Student: The target is precorrin-6A reductase from an alphaproteobacterium, perhaps only one domain of it, and the binder is a nanobody.
Target sequence: MTAKADHILLLAGTSEARQLAGTLAETFPESRLSASFAGAVRDLPDLGVPTRVGGFGGTKGLLAFMRHEGITVIVDATHPFAAQMSRNAAEAAKMLKVPLVRLERPCWHPGEADAWTNVLSMDDAAEALPDGARAFLAIGRKEIERFTHRNDIFGLVRMIEPPKTRLPSAWELILSRPPASADDEVSLFLEKNITHVVTKNSGGSRSYAKIEAARVLKLPVIMIARPELPEAETAPTNSALVDRLRQILARGS
Starting nanobody: QVQLVESGGGLVQAGGSLRLSCAASGFTLSINITHWYRQAPGKEREWVAAILADGSGTHYADSVKGRFTISRDNAKNTVYLQMNSLKPEDTAVYYCNVRVYLDKIYVEIYWGQGTQVTVSA

Computed backbone of the complex, before any changes:
């Protein structure tokens, strides 16, 4: 029993974050660990650690939670596009003077065979599509409504759960996880006569198949850049994050 | 003056073969991806096969794999679809399609007028 054990708050939003929760619990058994998921994820995995779901109510709510629970370090493992949560976390960490480390995997970068147009927002992406495009829309269920005003295009939308907004009747919704194989994506894009791919720059390998398929088929890609985030210490992998956290927790003891 | 012209359709008995051609004028097929689609009466158009630019690869719908072969003759600016072991279910109007990208975003889509394939039982 330690009277001054650290309490790690893990803000989780990716598959890396799910793995990280288990790794942190095993690596730092003397520390308390709380995992927090934002939003209404219906298939919340059993992480084997105390878990909460839902927002905090902005920076103020996050501060109150951190004070009440005695949080001594924040790990921001949210999706790269979860900008508001990352901003709230950075602000709260600064105000409470607790360390924050952000898990931030590298962006995708185009190769010579890629035809990317980088845009800064969902609205810019929707406007970049030419008239009559047949677009594969690899974006989130919350963001899809930014595109639904385009009555002149066909949208092929893939999601795990149905969108909250009604899609245009000409569009097609596929309820499934992304395939691991680029060949499966190539076949889908050919079958649906896709002309453009619209995607967030998520990075990593799990959703890269659509980029490889666009490359093979010479399809234009409208790539939505990650939002700017407040400066924070970052780690590109779970392993690097654990190493850095080890250093942080050693200093505090 | 950009045109795609399909030819080679006709009536054939089940188990027979046909070779379709898609000849292009006004642009070069070898630097573009060429697709074959087909549309049976009362059905939606479905993708059949594609040949990638430079002949780097070919792709087929599951329903035609092993029976159909897509190829290109660059000297004649023509793409072919060799259809073997034809079934009555292959009866459709077959269309050639090419997408020509003007830059990183804008695309022109060209369709031929189609060629009828009829496979009798």
Which part of the target does the nanobody cover?

Tutor: A mostly nonpolar surface with polar spots. Helices supply Ala128, Val186, Leu190, Glu191, Val216 and Leu217; strands supply Trp116, Thr117, Arg134, His196 and Ile222; loops add Pro130, Gly132, Ala133, Asn193 to Thr195, and Lys218 to Pro220. On the binder, framework Tyr37 hydrogen-bonds Asn193 and the backbone of Leu190, Trp47 and CDR2's Ala50 and His59 sit against Leu190, and CDR3 covers the strands and loops. Binder residues are numbered straight along the chain, not by an antibody scheme. Structures and outcomes alike are computed: each effect is a structure prediction model's interface score, with no experiment behind it.

Student: Begin with p.Arg99Ile + p.Tyr101Leu, both in CDR3. Arg99 hydrogen-bonds the target's Asn193 and the backbone of Ile194; Tyr101 bonds the backbone of Thr195 and rests on Pro220. What happens?

Tutor: The design scores above the start and becomes the incumbent. Ile99 keeps contact with Asn193 and adds Thr195, while Leu101 moves to Pro130 and His196. The binder's His35 and Asn97 now hydrogen-bond Asn193. Perhaps an uncharged side chain suits this uncharged patch better than arginine, but the pair was tested together, so neither change can claim the gain.

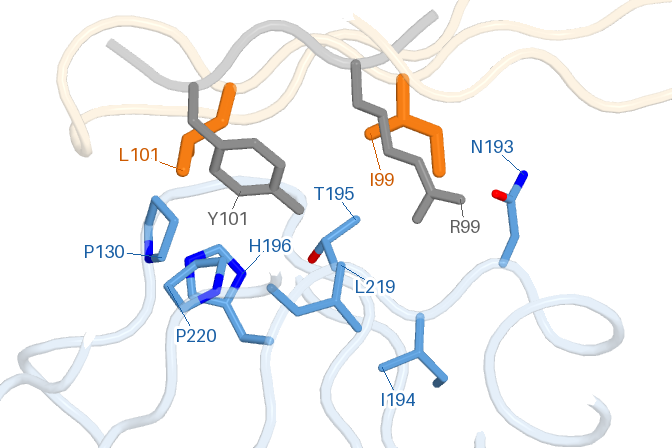
p.Arg99Ile + p.Tyr101Leu beside the target's Asn193, Thr195, His196 and Pro220, with old side chains gray, new ones orange and target residues blue. Only one of the repeated predictions is pictured each time, with dashes for its possible hydrogen bonds; the text goes by what most predictions agree on, which may be fewer bonds.

Student: Now p.Leu52Trp + p.Ile99Glu. Leu52, in CDR2, touches the target's Leu217, and Ile99 touches Asn193 and Thr195.

Tutor: That is strongly disfavored by the calculation, so the incumbent stays. The model finds no reliable placement for either new side chain, leaving no contacts to compare. Glutamate's negative charge is a plausible problem where isoleucine sat, though the bulky tryptophan could be at fault too.

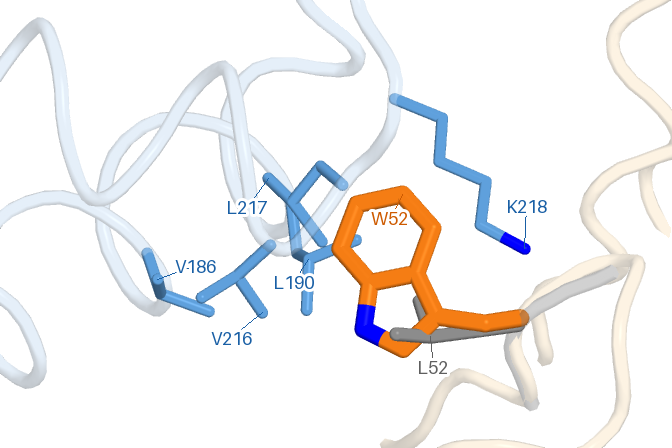
p.Leu52Trp laid onto the earlier design's pose, near the target's Leu190, Val216, Leu217 and Lys218.

Student: What about p.Ser56Tyr + p.Val107Gly? Ser56, in CDR2, only grazes Lys218. Val107, in CDR3, sits against Gly132, Ala133 and Thr195, and its backbone bonds that of Asp131.

Tutor: It falls far below the incumbent, which stands. Again the modelled interface is too uncertain to read. Glycine has no side chain to fill valine's place, which may contribute, but Tyr56 arrives at the same time and the blame can't be divided.

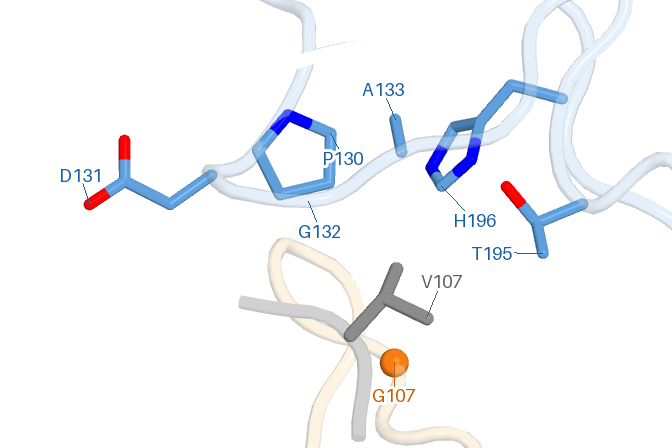
p.Val107Gly laid onto the earlier design's pose, near the target's Asp131, Gly132, Ala133 and Thr195.

Student: Then p.Ile33Val + p.Val107His. Ile33, in CDR1, lightly touches Leu190 and Leu217.

Tutor: This design is inferior by the score, and the incumbent is kept. Val33 makes the same light contacts as before. His107 gains a hydrogen bond to Thr195 but loses the backbone bond to Asp131, and His35 loses its bond to Asn193. The likely reading is that one new polar contact doesn't repay those losses.

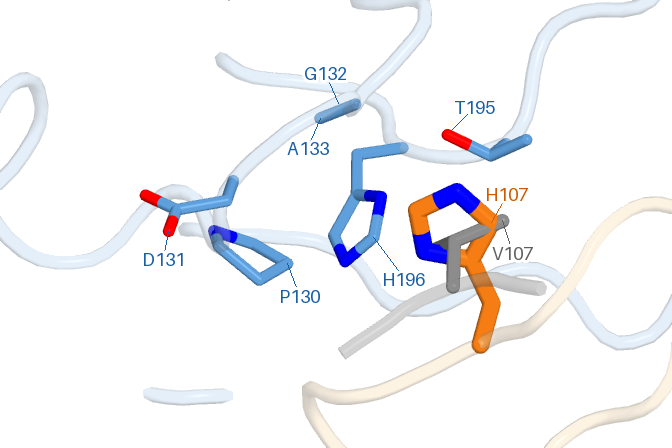
p.Val107His with the old binder laid onto the new pose, near the target's Asp131, Ala133, Thr195 and His196.

Student: Try p.Leu52Ile + p.Ile105Met. Ile105, in CDR3, offers only a backbone bond to Asp131.

Tutor: The score barely moves, so the incumbent isn't replaced. Ile52 touches Val216 as well as Leu217, Met105 keeps the backbone bond, and the binder's Asp54 forms a salt bridge with Lys218. All four side chains are nonpolar, which probably explains why so little changes.

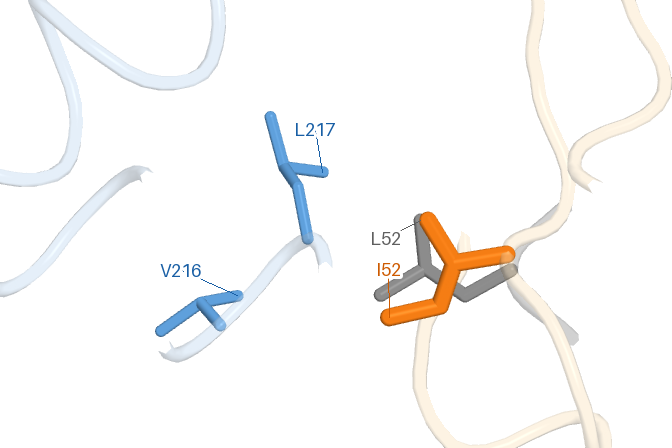
p.Leu52Ile beside the target's Val216 and Leu217.

Student: And p.Leu52Phe + p.Lys104Gly? Lys104, in CDR3, just brushes Pro130.

Tutor: Binding is predicted to weaken greatly, and the incumbent remains. Phe52 actually gains contact with Lys218 while holding Leu217. Gly104 touches nothing, and Leu101 slips off His196. These small losses don't account for so large a drop.

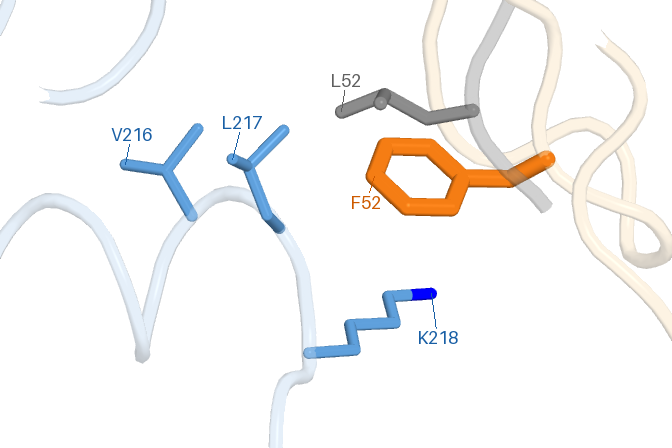
p.Leu52Phe beside the target's Val216, Leu217 and Lys218.

Student: Next is p.Ile33Val + p.Val107Lys, which repeats the change at 33 with a different partner.

Tutor: It lands far below the incumbent, which holds its place. That comparison is useful: with Val33 in both designs, Lys107 scores lower than His107. No dependable contacts are modelled here, but a long, positively charged chain is probably a poor replacement for valine beside Gly132 and Ala133.

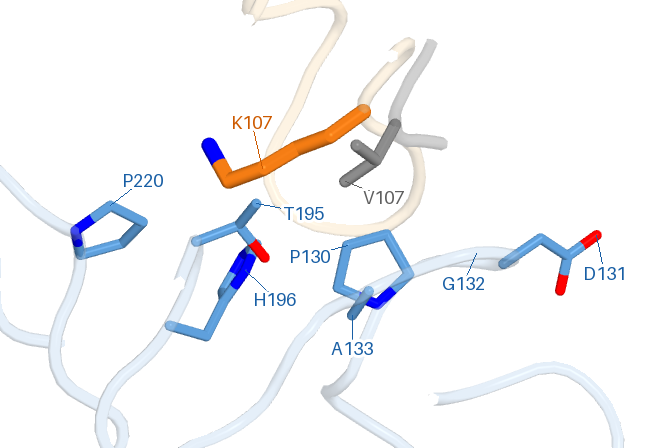
p.Val107Lys laid onto the earlier design's pose, near the target's Asp131, Gly132, Ala133 and Thr195.

Student: How does p.Leu52Phe + p.Ser56Thr do, with both changes in CDR2?

Tutor: Poorly: the calculation disfavors it by a wide margin, and the incumbent carries on. Neither residue is placed with confidence, so the contacts offer no explanation. Phe52 has now appeared in two heavily penalized pairs, but never alone.

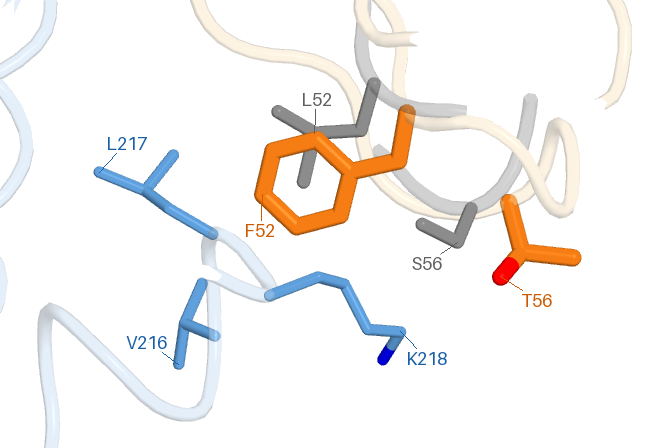
p.Leu52Phe + p.Ser56Thr near the target's Val216, Leu217 and Lys218.

Student: Consider p.His35Ser + p.Ile105Leu. His35, in CDR1, touches Leu190 and hydrogen-bonds Asn193.

Tutor: The pair is superior by the score and becomes the new incumbent. The binder shifts. Ser35 gives up the bond to Asn193 and only skims Leu190, while Leu105 now reaches Ala128 and Ile222, and its backbone bonds His196. A nonpolar side chain meeting nonpolar neighbors is a reasonable explanation, though the share due to Ser35 is unknown.

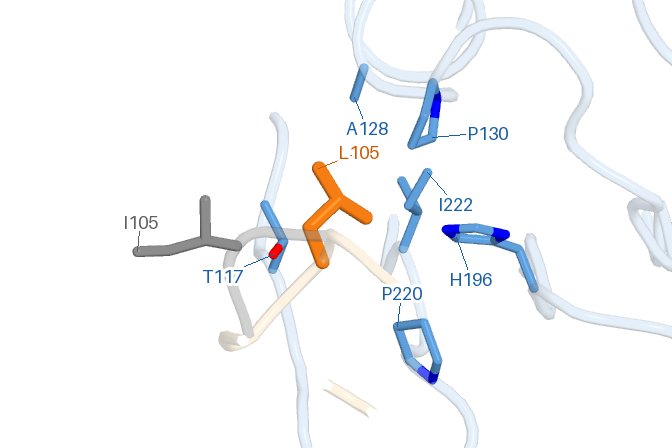
p.Ile105Leu with the old binder laid onto the new pose, near the target's Ala128, His196, Pro220 and Ile222.

Student: On that new incumbent, p.Leu101Glu + p.Lys104Trp. Leu101 now rests on Pro220, and Lys104 lightly touches Ala115, Trp116, Thr117 and Pro220.

Tutor: The score drops steeply, and the incumbent survives. The model can't settle either side chain. A charged glutamate is likely a bad match for nonpolar Pro220, but Trp104 may share the blame.

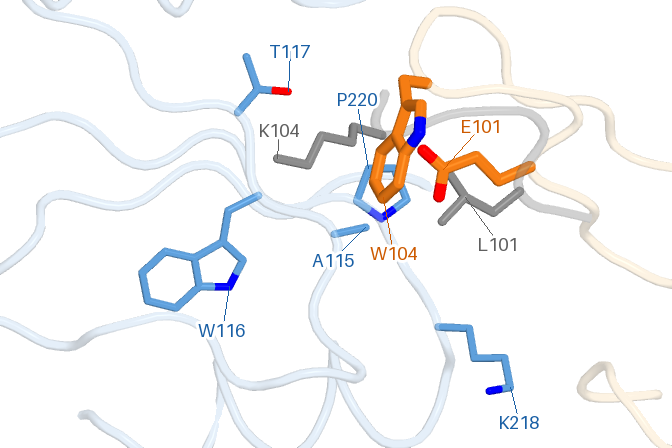
p.Leu101Glu + p.Lys104Trp laid onto the earlier design's pose, near the target's Trp116, Thr117, Lys218 and Pro220.

Student: What of p.Ile31Asp + p.Leu101Tyr? Ile31, in CDR1, grazes Lys218.

Tutor: It comes out about level, so the incumbent stays. Asp31 touches nothing steadily. Tyr101 bonds the backbone of Thr195 and covers Thr195, His196 and Pro220, but the binder shifts and Leu105 loses Ala128, Ile222 and its backbone bond to His196. Gains and losses seem to cancel.

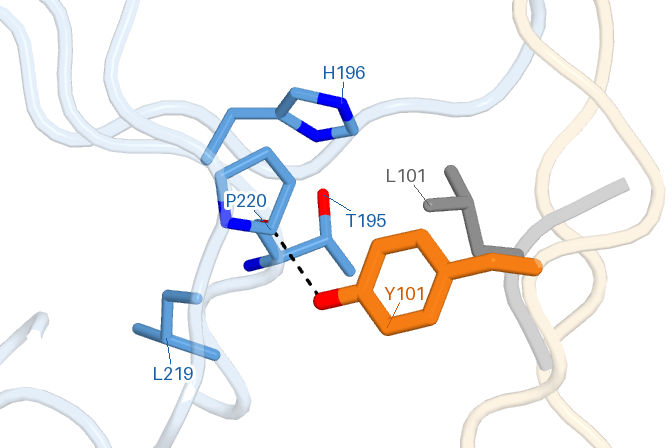
p.Leu101Tyr with the old binder laid onto the new pose, near the target's Thr195, His196, Leu219 and Pro220.

Student: Does p.Ser35His + p.Lys104Arg help? It restores the histidine at 35.

Tutor: No, it scores below the incumbent, which is retained. His35 recovers its contact with Leu190 and its hydrogen bond to Asn193, yet the binder shifts, Leu101 leaves Pro220, and Leu105 loses Ala128 and the bond to His196. Arg104 merely brushes Pro130. The CDR3 losses probably outweigh the recovered bond.

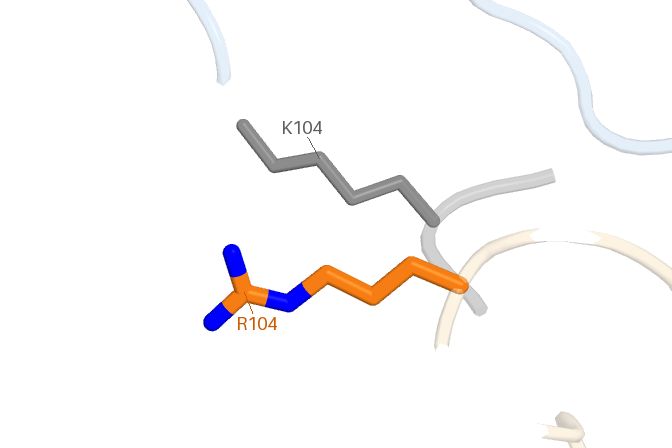
p.Lys104Arg with the old binder laid onto the new pose, where no target residue is close enough to be drawn.

Student: Take p.Leu52Lys + p.Tyr106Ala. Leu52 is touching Val216, and Tyr106, in CDR3, lies against Pro130.

Tutor: Binding is predicted to suffer badly, and the incumbent persists. Lys52 still touches Val216, whereas Ala106 loses Pro130 altogether. Losing the aromatic ring may matter, but so may putting a charge at 52.

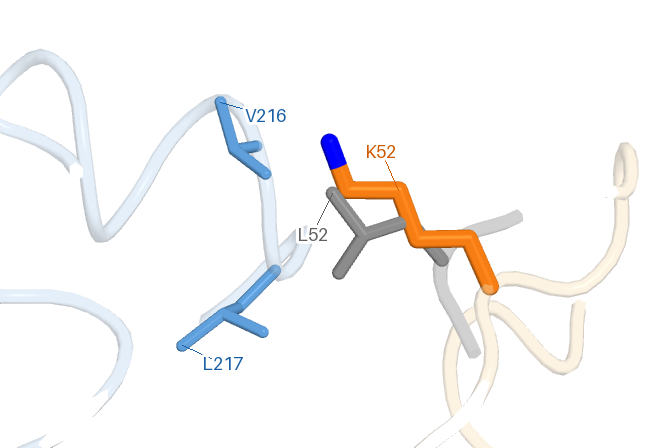
p.Leu52Lys beside the target's Val216 and Leu217.

Student: And p.Leu52Trp + p.Leu105Gln?

Tutor: Far inferior by the score; the incumbent is unchanged. Trp52 touches more than leucine did, namely Val216, Leu217 and Lys218. Gln105 loses Ala128, Ile222 and the backbone bond to His196, leaving a faint touch on Pro130. A polar side chain probably suits that nonpolar spot poorly.

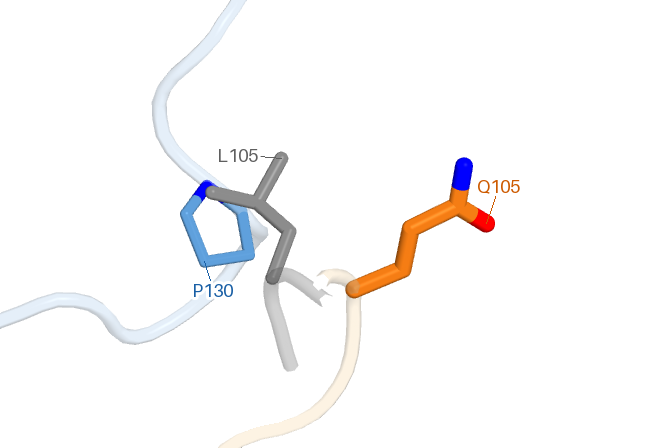
p.Leu105Gln with the old binder laid onto the new pose, near the target's Pro130.

Student: Now p.Leu29Val + p.Leu101Tyr. Leu29, in CDR1, has no steady contact with the target.

Tutor: This one is favored by the calculation and takes over as incumbent. Val29 also touches nothing. Tyr101 bonds the backbone of Thr195 while staying on Pro220, Asp54 pairs with Lys218, and Ile99 regains Thr195. Tyrosine's mix of ring and polar group plausibly fits here, but Tyr101 only broke even beside Asp31, so its partner or the binder's placement matters too.

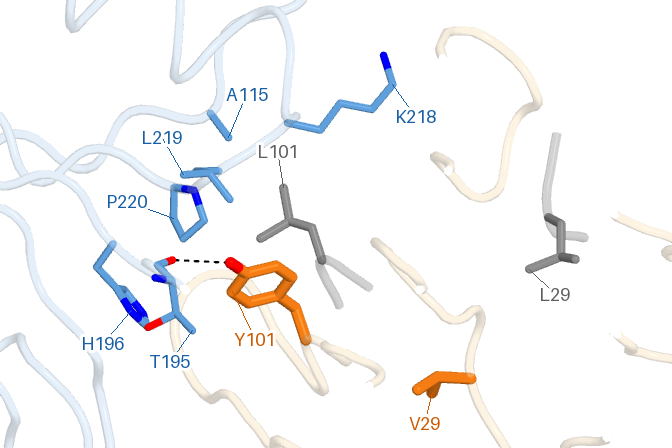
p.Leu29Val + p.Leu101Tyr near the target's Thr195, His196, Lys218 and Pro220.

Student: What does p.His59Arg + p.Tyr106Phe do? His59, in CDR2, touches Val186 and Leu190; Tyr106 now only skims Pro130.

Tutor: It ranks far below the incumbent, which is kept. Arg59 holds both contacts and adds a salt bridge to Asp183, and Phe106 skims Pro130 just as tyrosine did. Elsewhere, Tyr37 loses its hydrogen bond to Asn193 and Leu105 leaves Pro220. Those losses may contribute, but they hardly explain the size of the fall.

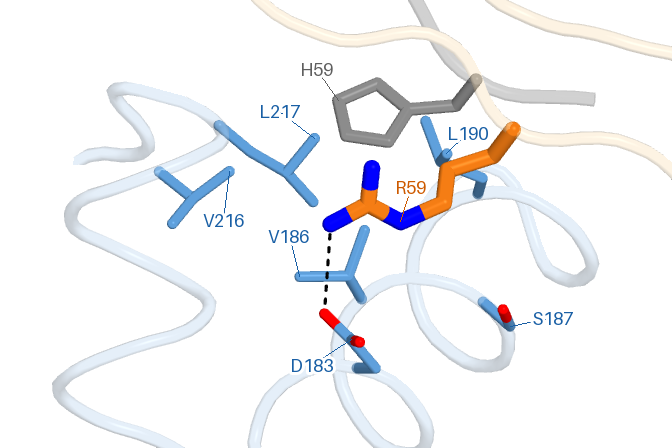
p.His59Arg near the target's Asp183, Val186, Leu190 and Leu217.

Student: So which design finishes best?

Tutor: The one with Val29 and Tyr101, predicted to be far better than the start. It differs from the start by p.Leu29Val, p.His35Ser, p.Arg99Ile and p.Ile105Leu; position 101 has gone from tyrosine to leucine and back.
Final design: QVQLVESGGGLVQAGGSLRLSCAASGFTVSINITSWYRQAPGKEREWVAAILADGSGTHYADSVKGRFTISRDNAKNTVYLQMNSLKPEDTAVYYCNVIVYLDKLYVEIYWGQGTQVTVSA

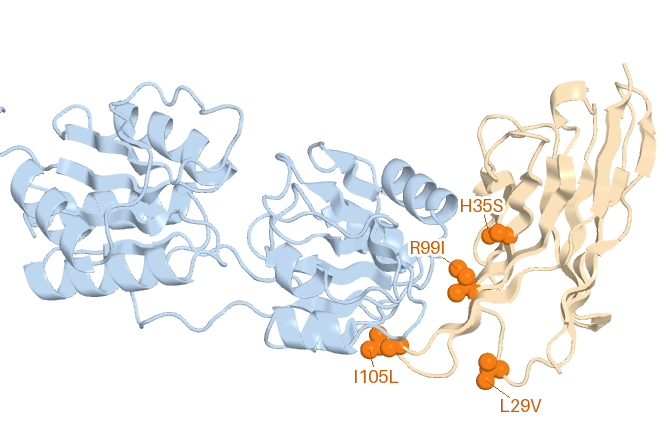
The whole final complex, with the target pale blue, the binder pale orange and the side chains that differ from the start as orange spheres.

Student: What does this target want from a binder?

Tutor: The predictions favor a mostly nonpolar CDR3 with a few well-placed polar groups. At 105, leucine suits the spot by Thr117, Ala128, Pro220 and Ile222; methionine in place of the earlier isoleucine changed little, and glutamine came with a large loss. At 99, keep isoleucine against Thr195 and avoid glutamate. At 107, keep valine: glycine, histidine and lysine all came with losses, and lysine did worse than histidine in matched designs. At 101, tyrosine can join Pro220 to the backbone of Thr195, while glutamate looks risky.

In CDR2, position 52 wants a modest nonpolar side chain, leucine or isoleucine, facing Val216 and Leu217. Phenylalanine, tryptophan and lysine there all sat in designs that fell sharply, even when contacts were kept or added. Asp54 can pair with Lys218. Keep His59 on Val186 and Leu190, Tyr37 on Asn193, and Trp47 on Leu190 and Glu191.

Leave Lys104, which finally bonds the backbone of Trp116, and Tyr106 as they are, since every design changing them lost ground. Most of these changes came in pairs, so treat each single-position lesson as likely, not settled. And don't count contacts alone: several designs gained one and still scored lower.